The target is a calponin-homology (CH) domain-containing protein from Protostomia, possibly represented here by a single domain.

Target sequence: QNVNVTNFSSSWNDGMAFCAIVHHFLPNSFDYTSLDPQNTRHNFTLAFDIAEKQASIPRLLDVEDMVMMKNPDWKCVFMYVESMYRAFMINKTHQLVSTSPPPSSSSSS

Starting minibinder sequence: QSLFLKLMGALELERHIFYPKGPAGERAFARMAVGEFERFLDAVDLSDPALRREMFAYFDRNSNDPTIQALRAALERRLQ

Predicted starting complex, target first:
Amino acid sequence: QNVNVTNFSSSWNDGMAFCAIVHHFLPNSFDYTSLDPQNTRHNFTLAFDIAEKQASIPRLLDVEDMVMMKNPDWKCVFMYVESMYRAFMINKTHQLVSTSPPPSSSSSS
Amino acid sequence: QSLFLKLMGALELERHIFYPKGPAGERAFARMAVGEFERFLDAVDLSDPALRREMFAYFDRNSNDPTIQALRAALERRLQ
């Protein structure tokens, strides 16, 4: 189902747009068609966890803050969306992290 | 990264994911992008010449993109 993103605030308040982005770049990480827009905590948790673990995207948004706010702060939202842009489209860290090395067992890259 | 460049990167991801390719998708994206840019302009200090210089430099680098042309027009309207 299409997600209608028209702003950086209310369009993101159920977490479905974040899940759509993550699924676009990581289609095997979860079943997008099983998501329920009403299950907002689940949607935020799923998207932020996968983005962090599989694409090294920092958790700039807190799930509980997003759930509590009817209209999330659009500045915070677009900063997080930009971090996804940088990771997924520029650095492509999701393609490197999913195949590869322990994060910090040594100081090498 | 300045707040302006972060907004531009976020808009590019939205263009990529949520807007179909082709003239109708590009028009819809441009309308959304202008709206979000106008919210950004409401939130920043437009009297800051470094910010204005940064924005116009970005628009000059991307001047063939109709969305960027629309953003430039929105900024020019605000500065009148």

Binding has not been measured, and every structure and outcome below is a computational prediction.

## Mutant 1: G9R

Gly9, in the binder's first helix, only grazes target Glu82 and Tyr85. With G9R, predicted association with the target is strongly disfavored relative to the starting design. The mutant cannot be placed reliably on the target. Although arginine could in principle pair with Glu82, the helix may lie too close to the target here to admit a long side chain.

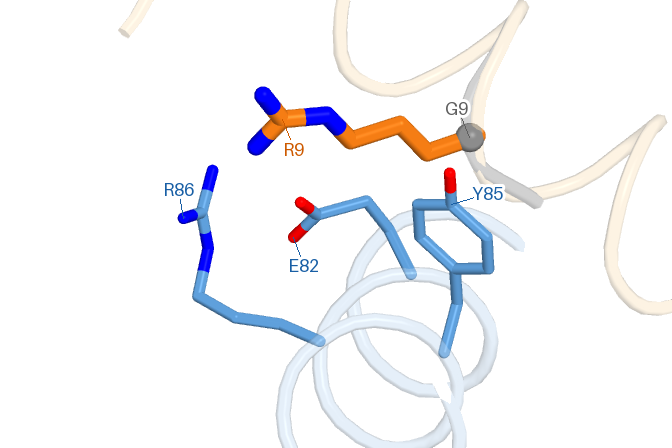
G9R overlaid on the earlier design's pose near target Glu82, Tyr85 and Arg86, with the old side chain gray, the new one orange and target residues blue. Only one of the repeated predictions is pictured each time, with dashes for its possible hydrogen bonds; only those that persist from model to model count as bonds in the text.

## Mutant 2: L7F

Binder Leu7, also in the first helix, rests against target Phe8 and Phe78. The L7F mutant has a predicted affinity similar to that of the best design so far, still the starting sequence, and is not retained. Phe7 meets the same rings, suggesting that either hydrophobic side chain covers this aromatic patch adequately.

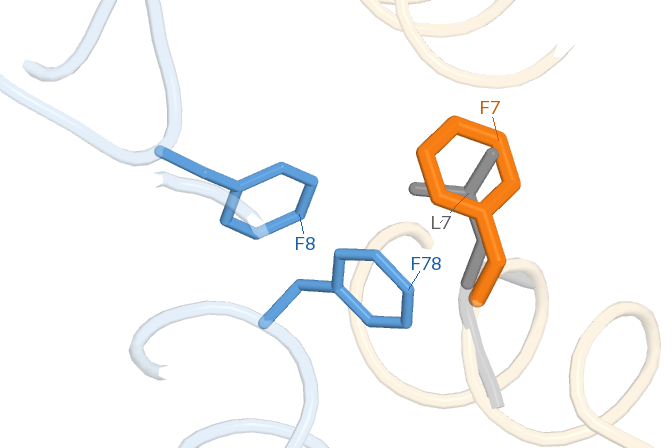
L7F beside target Phe8 and Phe78.

## Mutant 3: L7R

L7R puts a positive charge in place of the same binder leucine, next to target Phe8 and Phe78. Its predicted effect on binding is highly unfavorable. No dependable binding arrangement emerges. Since leucine and phenylalanine both fit, the likely problem is the cost of stripping water from a charged group in a nonpolar patch.

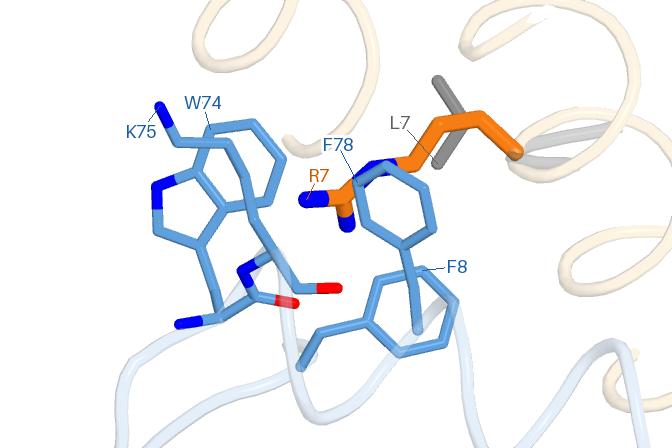
L7R overlaid on the earlier design's pose near target Phe8, Trp74, Lys75 and Phe78.

## Mutant 4: I17V

Binder Ile17, toward the end of the first helix, contacts target Ile21, His24 and Phe25. Next to the best design so far, the I17V mutant is predicted to bind better, and the edit is carried forward. Val17 keeps the same partners, while binder His16 gains contact with target Phe25. Removing a methylene group may let this end of the helix settle more closely.

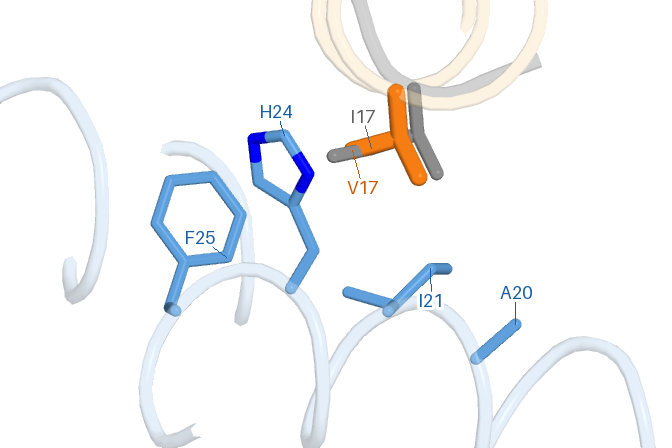
I17V with target Ala20, Ile21, His24 and Phe25.

## Mutant 5: E36R

Binder Glu36, in the second helix, only brushes target Trp74 in the I17V design, although in the starting model it touches target Asn7 and Phe8 and hydrogen-bonds to the Phe8 backbone. The E36R mutant is expected to bind much less strongly than the best design so far. Its position on the target is uncertain. A longer side chain of opposite charge may be unable to engage that loop as glutamate can.

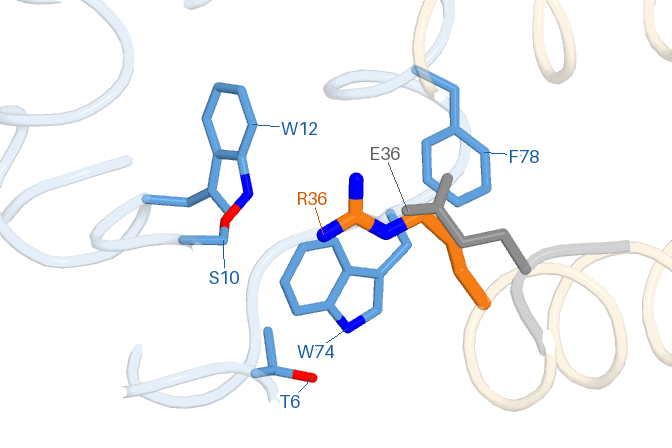
E36R near target Thr6, Ser10, Trp12, Trp74 and Phe78.

## Mutant 6: V17Q

V17Q exchanges the binder valine that adjoins target Ile21, His24 and Phe25 for a longer, neutral polar residue. For the binder carrying it, modelled association is heavily disfavored relative to the best design so far, and Val17 stays. The prediction yields no trustworthy pose. The loss of valine's compact fit may matter in this design, but the result does not establish that polarity itself is the cause.

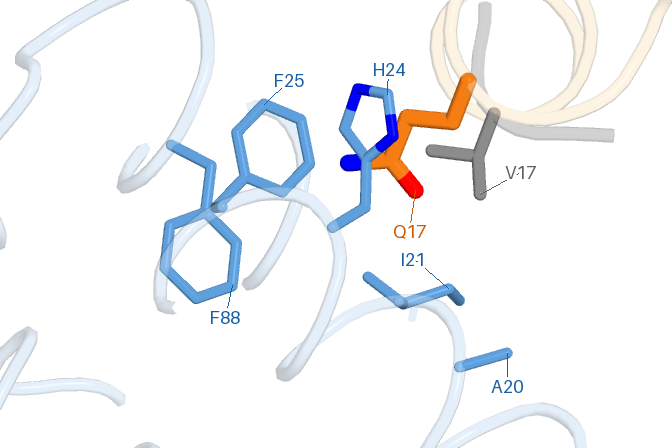
V17Q overlaid on the earlier design's pose near target Ala20, Ile21, His24, Phe25 and Phe88.

## Mutant 7: L13I

Binder Leu13 extends from the first helix into a hydrophobic pocket formed by target Ile21, Phe25, Val81, Met84, Tyr85 and Met89. Predicted affinity for L13I is far lower than for the best design so far. Ile13 loses Val81 but keeps the other partners. The two residues are isomers, so shape is the likely cause: isoleucine branches nearer the backbone and appears to fill the pocket less well.

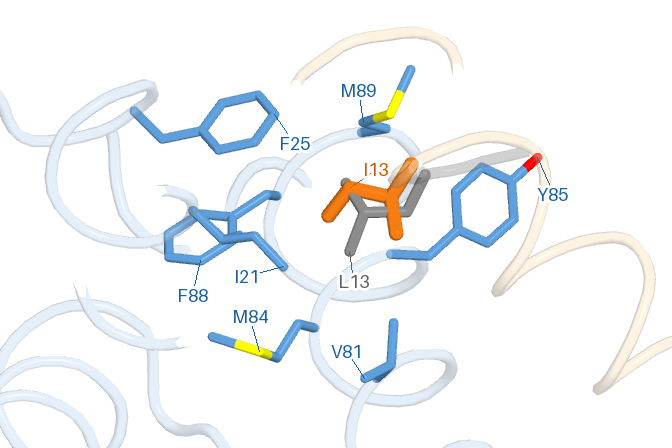
L13I among target Ile21, Phe25, Val81, Met84, Tyr85, Phe88 and Met89.

## Mutant 8: R39N

Binder Arg39, in the second helix, lies against target Trp74. Against the best design so far, the predicted effect of R39N on binding is unfavorable. Asn39 still touches Trp74, so a lost partner does not explain the decline. Arginine's long chain and flat, charged tip may suit the tryptophan ring better than a short amide does.

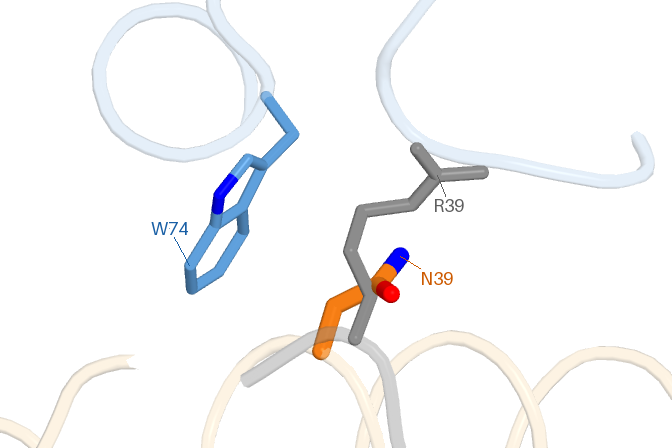
R39N beside target Trp74.

## Mutant 9: F40I

The neighboring binder residue, Phe40, also contacts target Trp74. Compared with the best design so far, the F40I mutant binds worse in the prediction. Ile40 keeps Trp74 and adds target Phe78, but binder Leu3 loses target Met79 and binder Ala10 loses Phe78. Branching close to the backbone may shift how the two binder helices sit, so that a local gain costs contacts along the first helix.

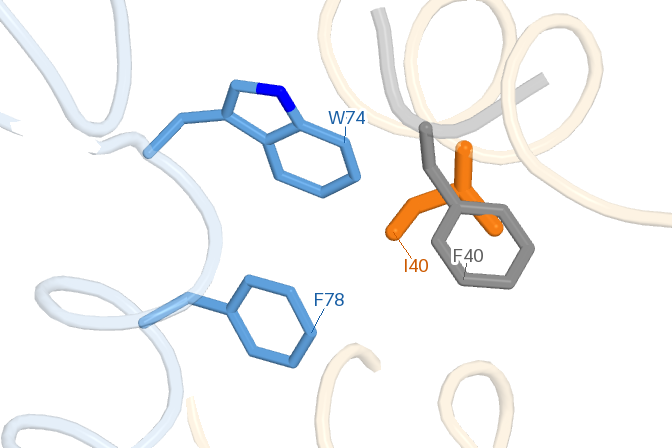
F40I with target Trp74 and Phe78.

## Mutant 10: M32K

Binder Met32, in the second helix, has no persistent target contact in the I17V design. The M32K mutant is predicted to bind less strongly than the best design so far. Lys32 reaches target Thr6, and binder Glu14 gains target Val5. These added contacts do not account for the outcome.

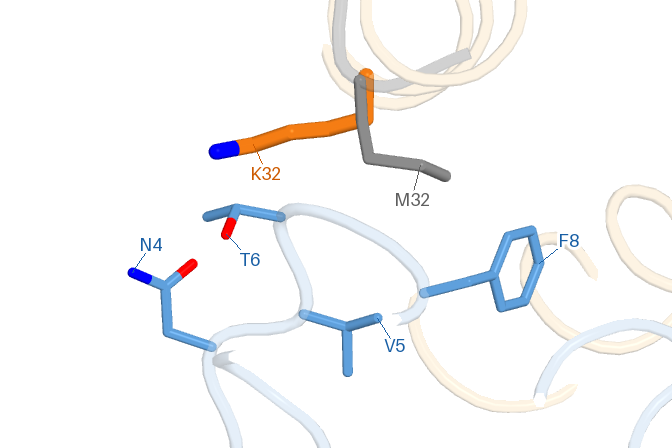
M32K near target Asn4, Val5, Thr6 and Phe8.

## Mutant 11: E14V

Binder Glu14, in the first helix, touches target Trp12 in the I17V design. With E14V, computed association is strongly favored over the best design so far, and the edit is carried forward alongside I17V.

Val14 contacts target Val5 and Phe8 as well as Trp12. In the second helix, binder Met32 gains target Asn7 and binder Arg39 forms a hydrogen bond to target Ser9. A compact hydrophobe probably suits this nonpolar recess better than a carboxylate, letting the target loop rest against both binder helices.

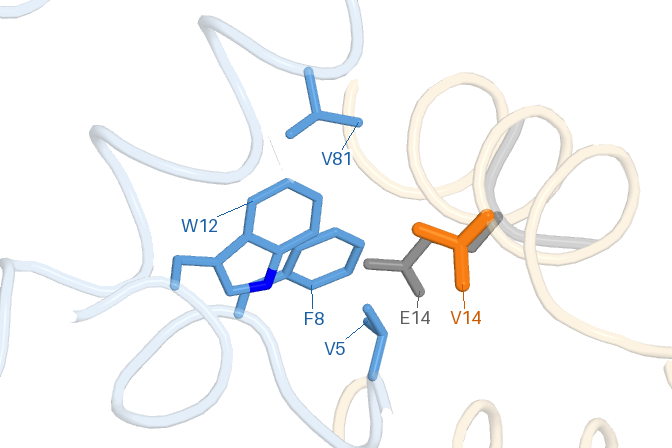
E14V with target Val5, Phe8, Trp12 and Val81.

## Mutant 12: A10L

Binder Ala10, in the first helix, is surrounded by target Phe8, Phe78, Val81 and Glu82. The A10L mutant has a much lower predicted affinity than the best design so far, now E14V/I17V. Leu10 no longer touches Glu82. Binder Leu3, Val14 and Met32 also lose target Met79, Phe8 and Asn7, respectively. Such scattered losses suggest that the larger side chain wedges the two proteins apart.

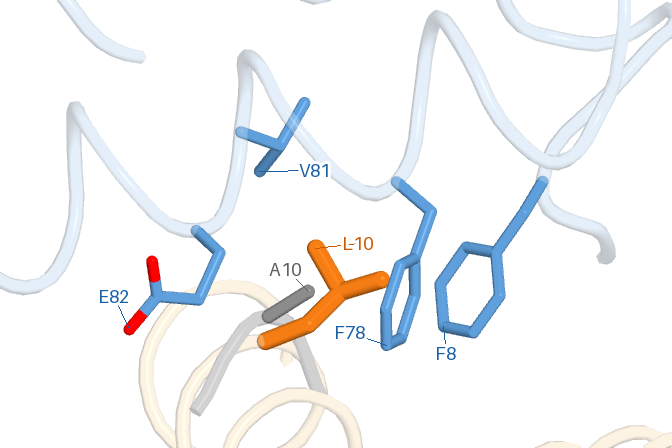
A10L among target Phe8, Phe78, Val81 and Glu82.

## Mutant 13: K6H

Binder Lys6, early in the first helix, contacts target Phe78 and Glu82. The predicted effect of K6H on binding is roughly neutral, and Lys6 is kept. His6 retains both partners, adds target Met79 and hydrogen-bonds to Glu82. These gains may simply offset the loss of lysine's electrostatic attraction to the glutamate.

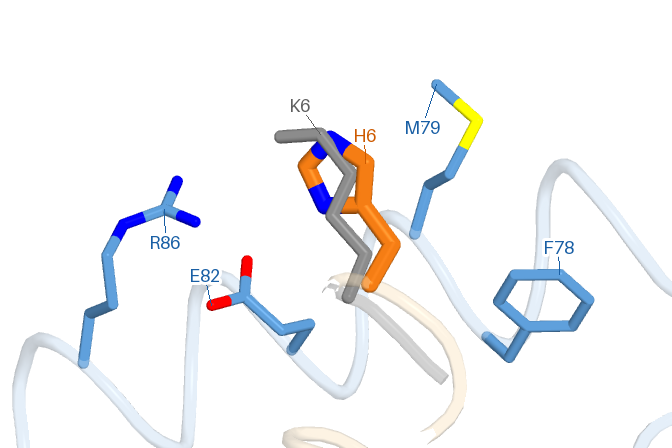
K6H near target Phe78, Met79, Glu82 and Arg86.

## Mutant 14: V17M

V17M introduces a long, flexible hydrophobe where binder Val17 meets target Ile21, His24 and Phe25. This mutant and the best design so far are predicted to bind about equally well, so Val17 remains. Met17 keeps Ile21 and His24 but loses Phe25. Binder His16 loses its contacts with both His24 and Phe25, including the hydrogen bond to His24. The tolerance of these losses suggests some latitude at this end of the helix.

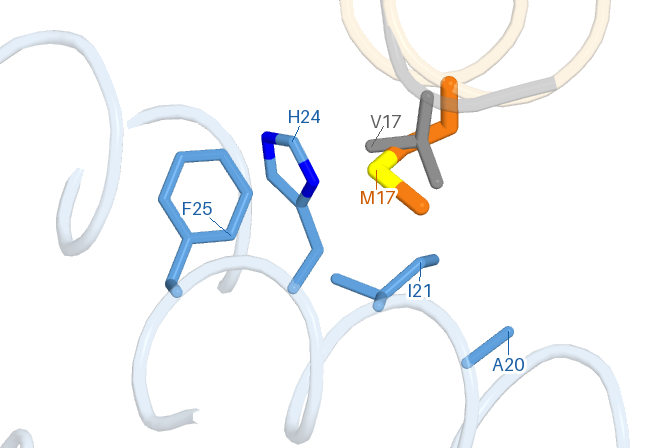
V17M with target Ala20, Ile21, His24 and Phe25.

## Mutant 15: V17E

V17E places a negative charge at the same binder position, where valine touches target Ile21, His24 and Phe25. The mutant is expected to bind about as strongly as the best design so far and is not adopted. Glu17 contacts Ile21 and His24 and loses Phe25. It hydrogen-bonds to His24 while binder His16 ceases to, a trade that may roughly balance.

The contrast with the similarly shaped glutamine is unresolved. V17Q was tested with binder Glu14 still present, so the difference could reflect either the side chain or greater tolerance once Val14 is in place.

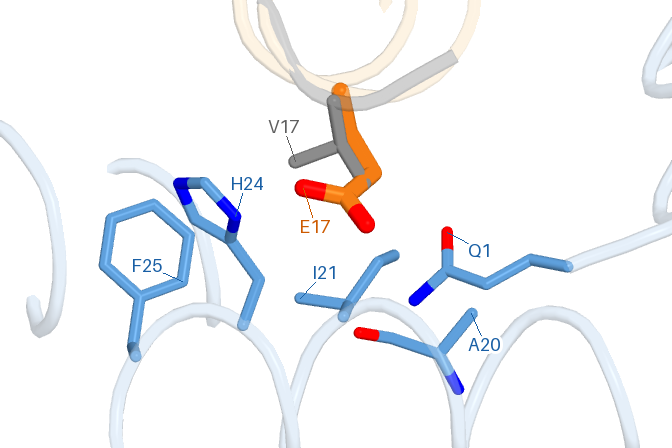
V17E near target Gln1, Ala20, Ile21, His24 and Phe25.

## Mutant 16: E12V

Binder Glu12, in the first helix, leans on target Tyr85. For the binder carrying E12V, predicted association is on par with the best design so far, and Glu12 is retained. Val12 touches the same tyrosine and gains no other partner. The position probably lies at the rim of the interface, where removing a charge brings little benefit.

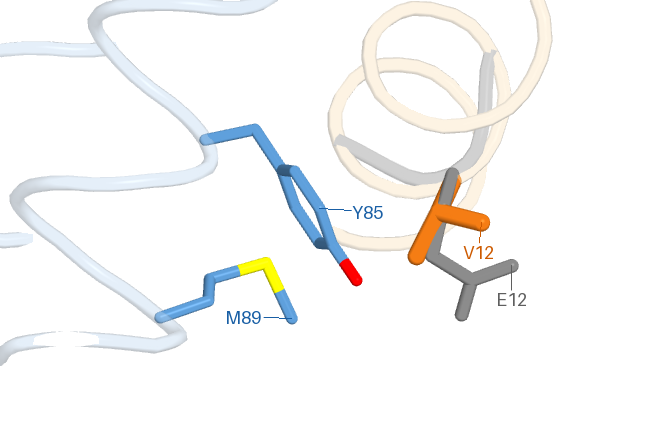
E12V beside target Tyr85 and Met89.

## Mutant 17: F40L

F40L substitutes leucine for the binder phenylalanine next to target Trp74. Predicted affinity is similar to that of the best design so far, which keeps Phe40. Leu40 maintains the Trp74 contact, and binder Met32 gains target Val5. An aromatic ring therefore seems dispensable. Leucine may mimic phenylalanine's shape better than isoleucine does, although F40I was tested before E14V was introduced.

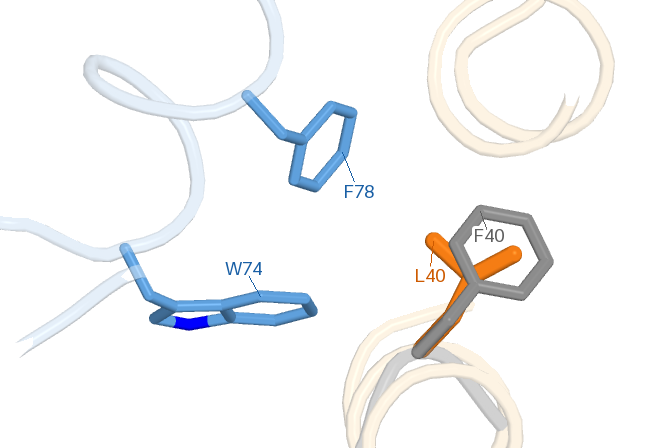
F40L with target Trp74 and Phe78.

## Mutant 18: V14F

V14F enlarges the binder residue that sits against target Val5, Phe8 and Trp12. Relative to the best design so far, its computed effect on binding is very unfavorable, and Val14 stays. Phe14 keeps these partners and reaches target Val81, but binder Leu3 loses target Met79, and binder Met32 loses target Asn7 and Phe8. The ring probably overfills the recess and displaces other parts of the interface.

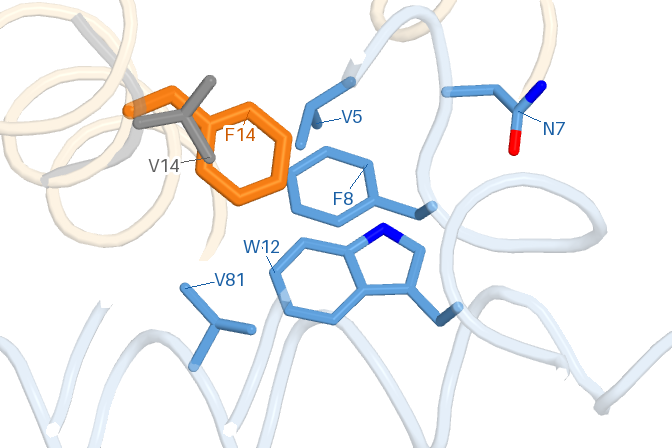
V14F among target Val5, Asn7, Phe8, Trp12 and Val81.

## Final design

The best design overall is E14V/I17V. It is predicted to bind far better than the starting design, and its interface is modelled with confidence.

Final sequence: QSLFLKLMGALELVRHVFYPKGPAGERAFARMAVGEFERFLDAVDLSDPALRREMFAYFDRNSNDPTIQALRAALERRLQ

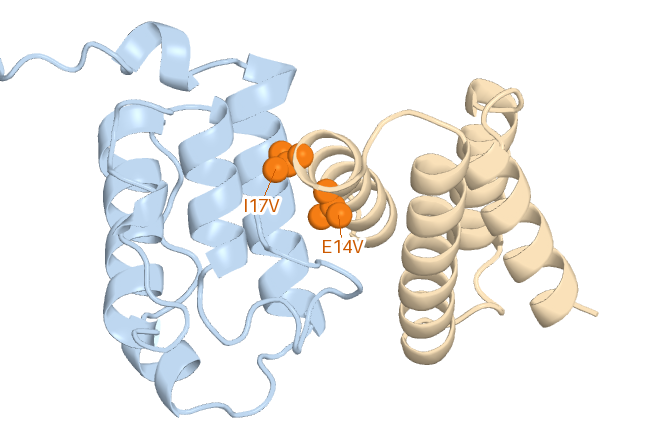
The whole final complex, with the target pale blue, the binder pale orange and the side chains changed by E14V/I17V as orange spheres.

## What the target wants from a binder

The predictions favor a first helix whose nonpolar side chains are closely matched to the space available. Binder position 13 favors leucine in the pocket around target Ile21, Phe25, Val81 and Met84. Position 14 favors a compact hydrophobe, valine, against target Val5, Phe8 and Trp12. Small residues are preferred at positions 9 and 10, while position 7 accepts leucine or phenylalanine against target Phe8 and Phe78. Binder Leu3, Leu11, His16, Phe18 and Tyr19 also contribute contacts but were not varied.

On the second helix, the predictions favor keeping Met32 and Glu36 beside the target loop around Asn7 and Phe8. They also favor Arg39, together with phenylalanine or leucine at position 40, against target Trp74.

Binder positions 6 and 12 tolerate the substitutions tried. At position 17, valine is favored over isoleucine, and methionine and glutamate match valine with Val14 present, whereas glutamine fares very poorly with Glu14 present.

The predictions argue most strongly against added bulk at binder positions 9, 10 and 14, arginine at 7 or 36, and isoleucine at 13. Glutamate at 14, lysine at 32, asparagine at 39 and isoleucine at 40 are also disfavored. An extra contact at the edited position is no assurance of better predicted binding, particularly when contacts elsewhere are lost.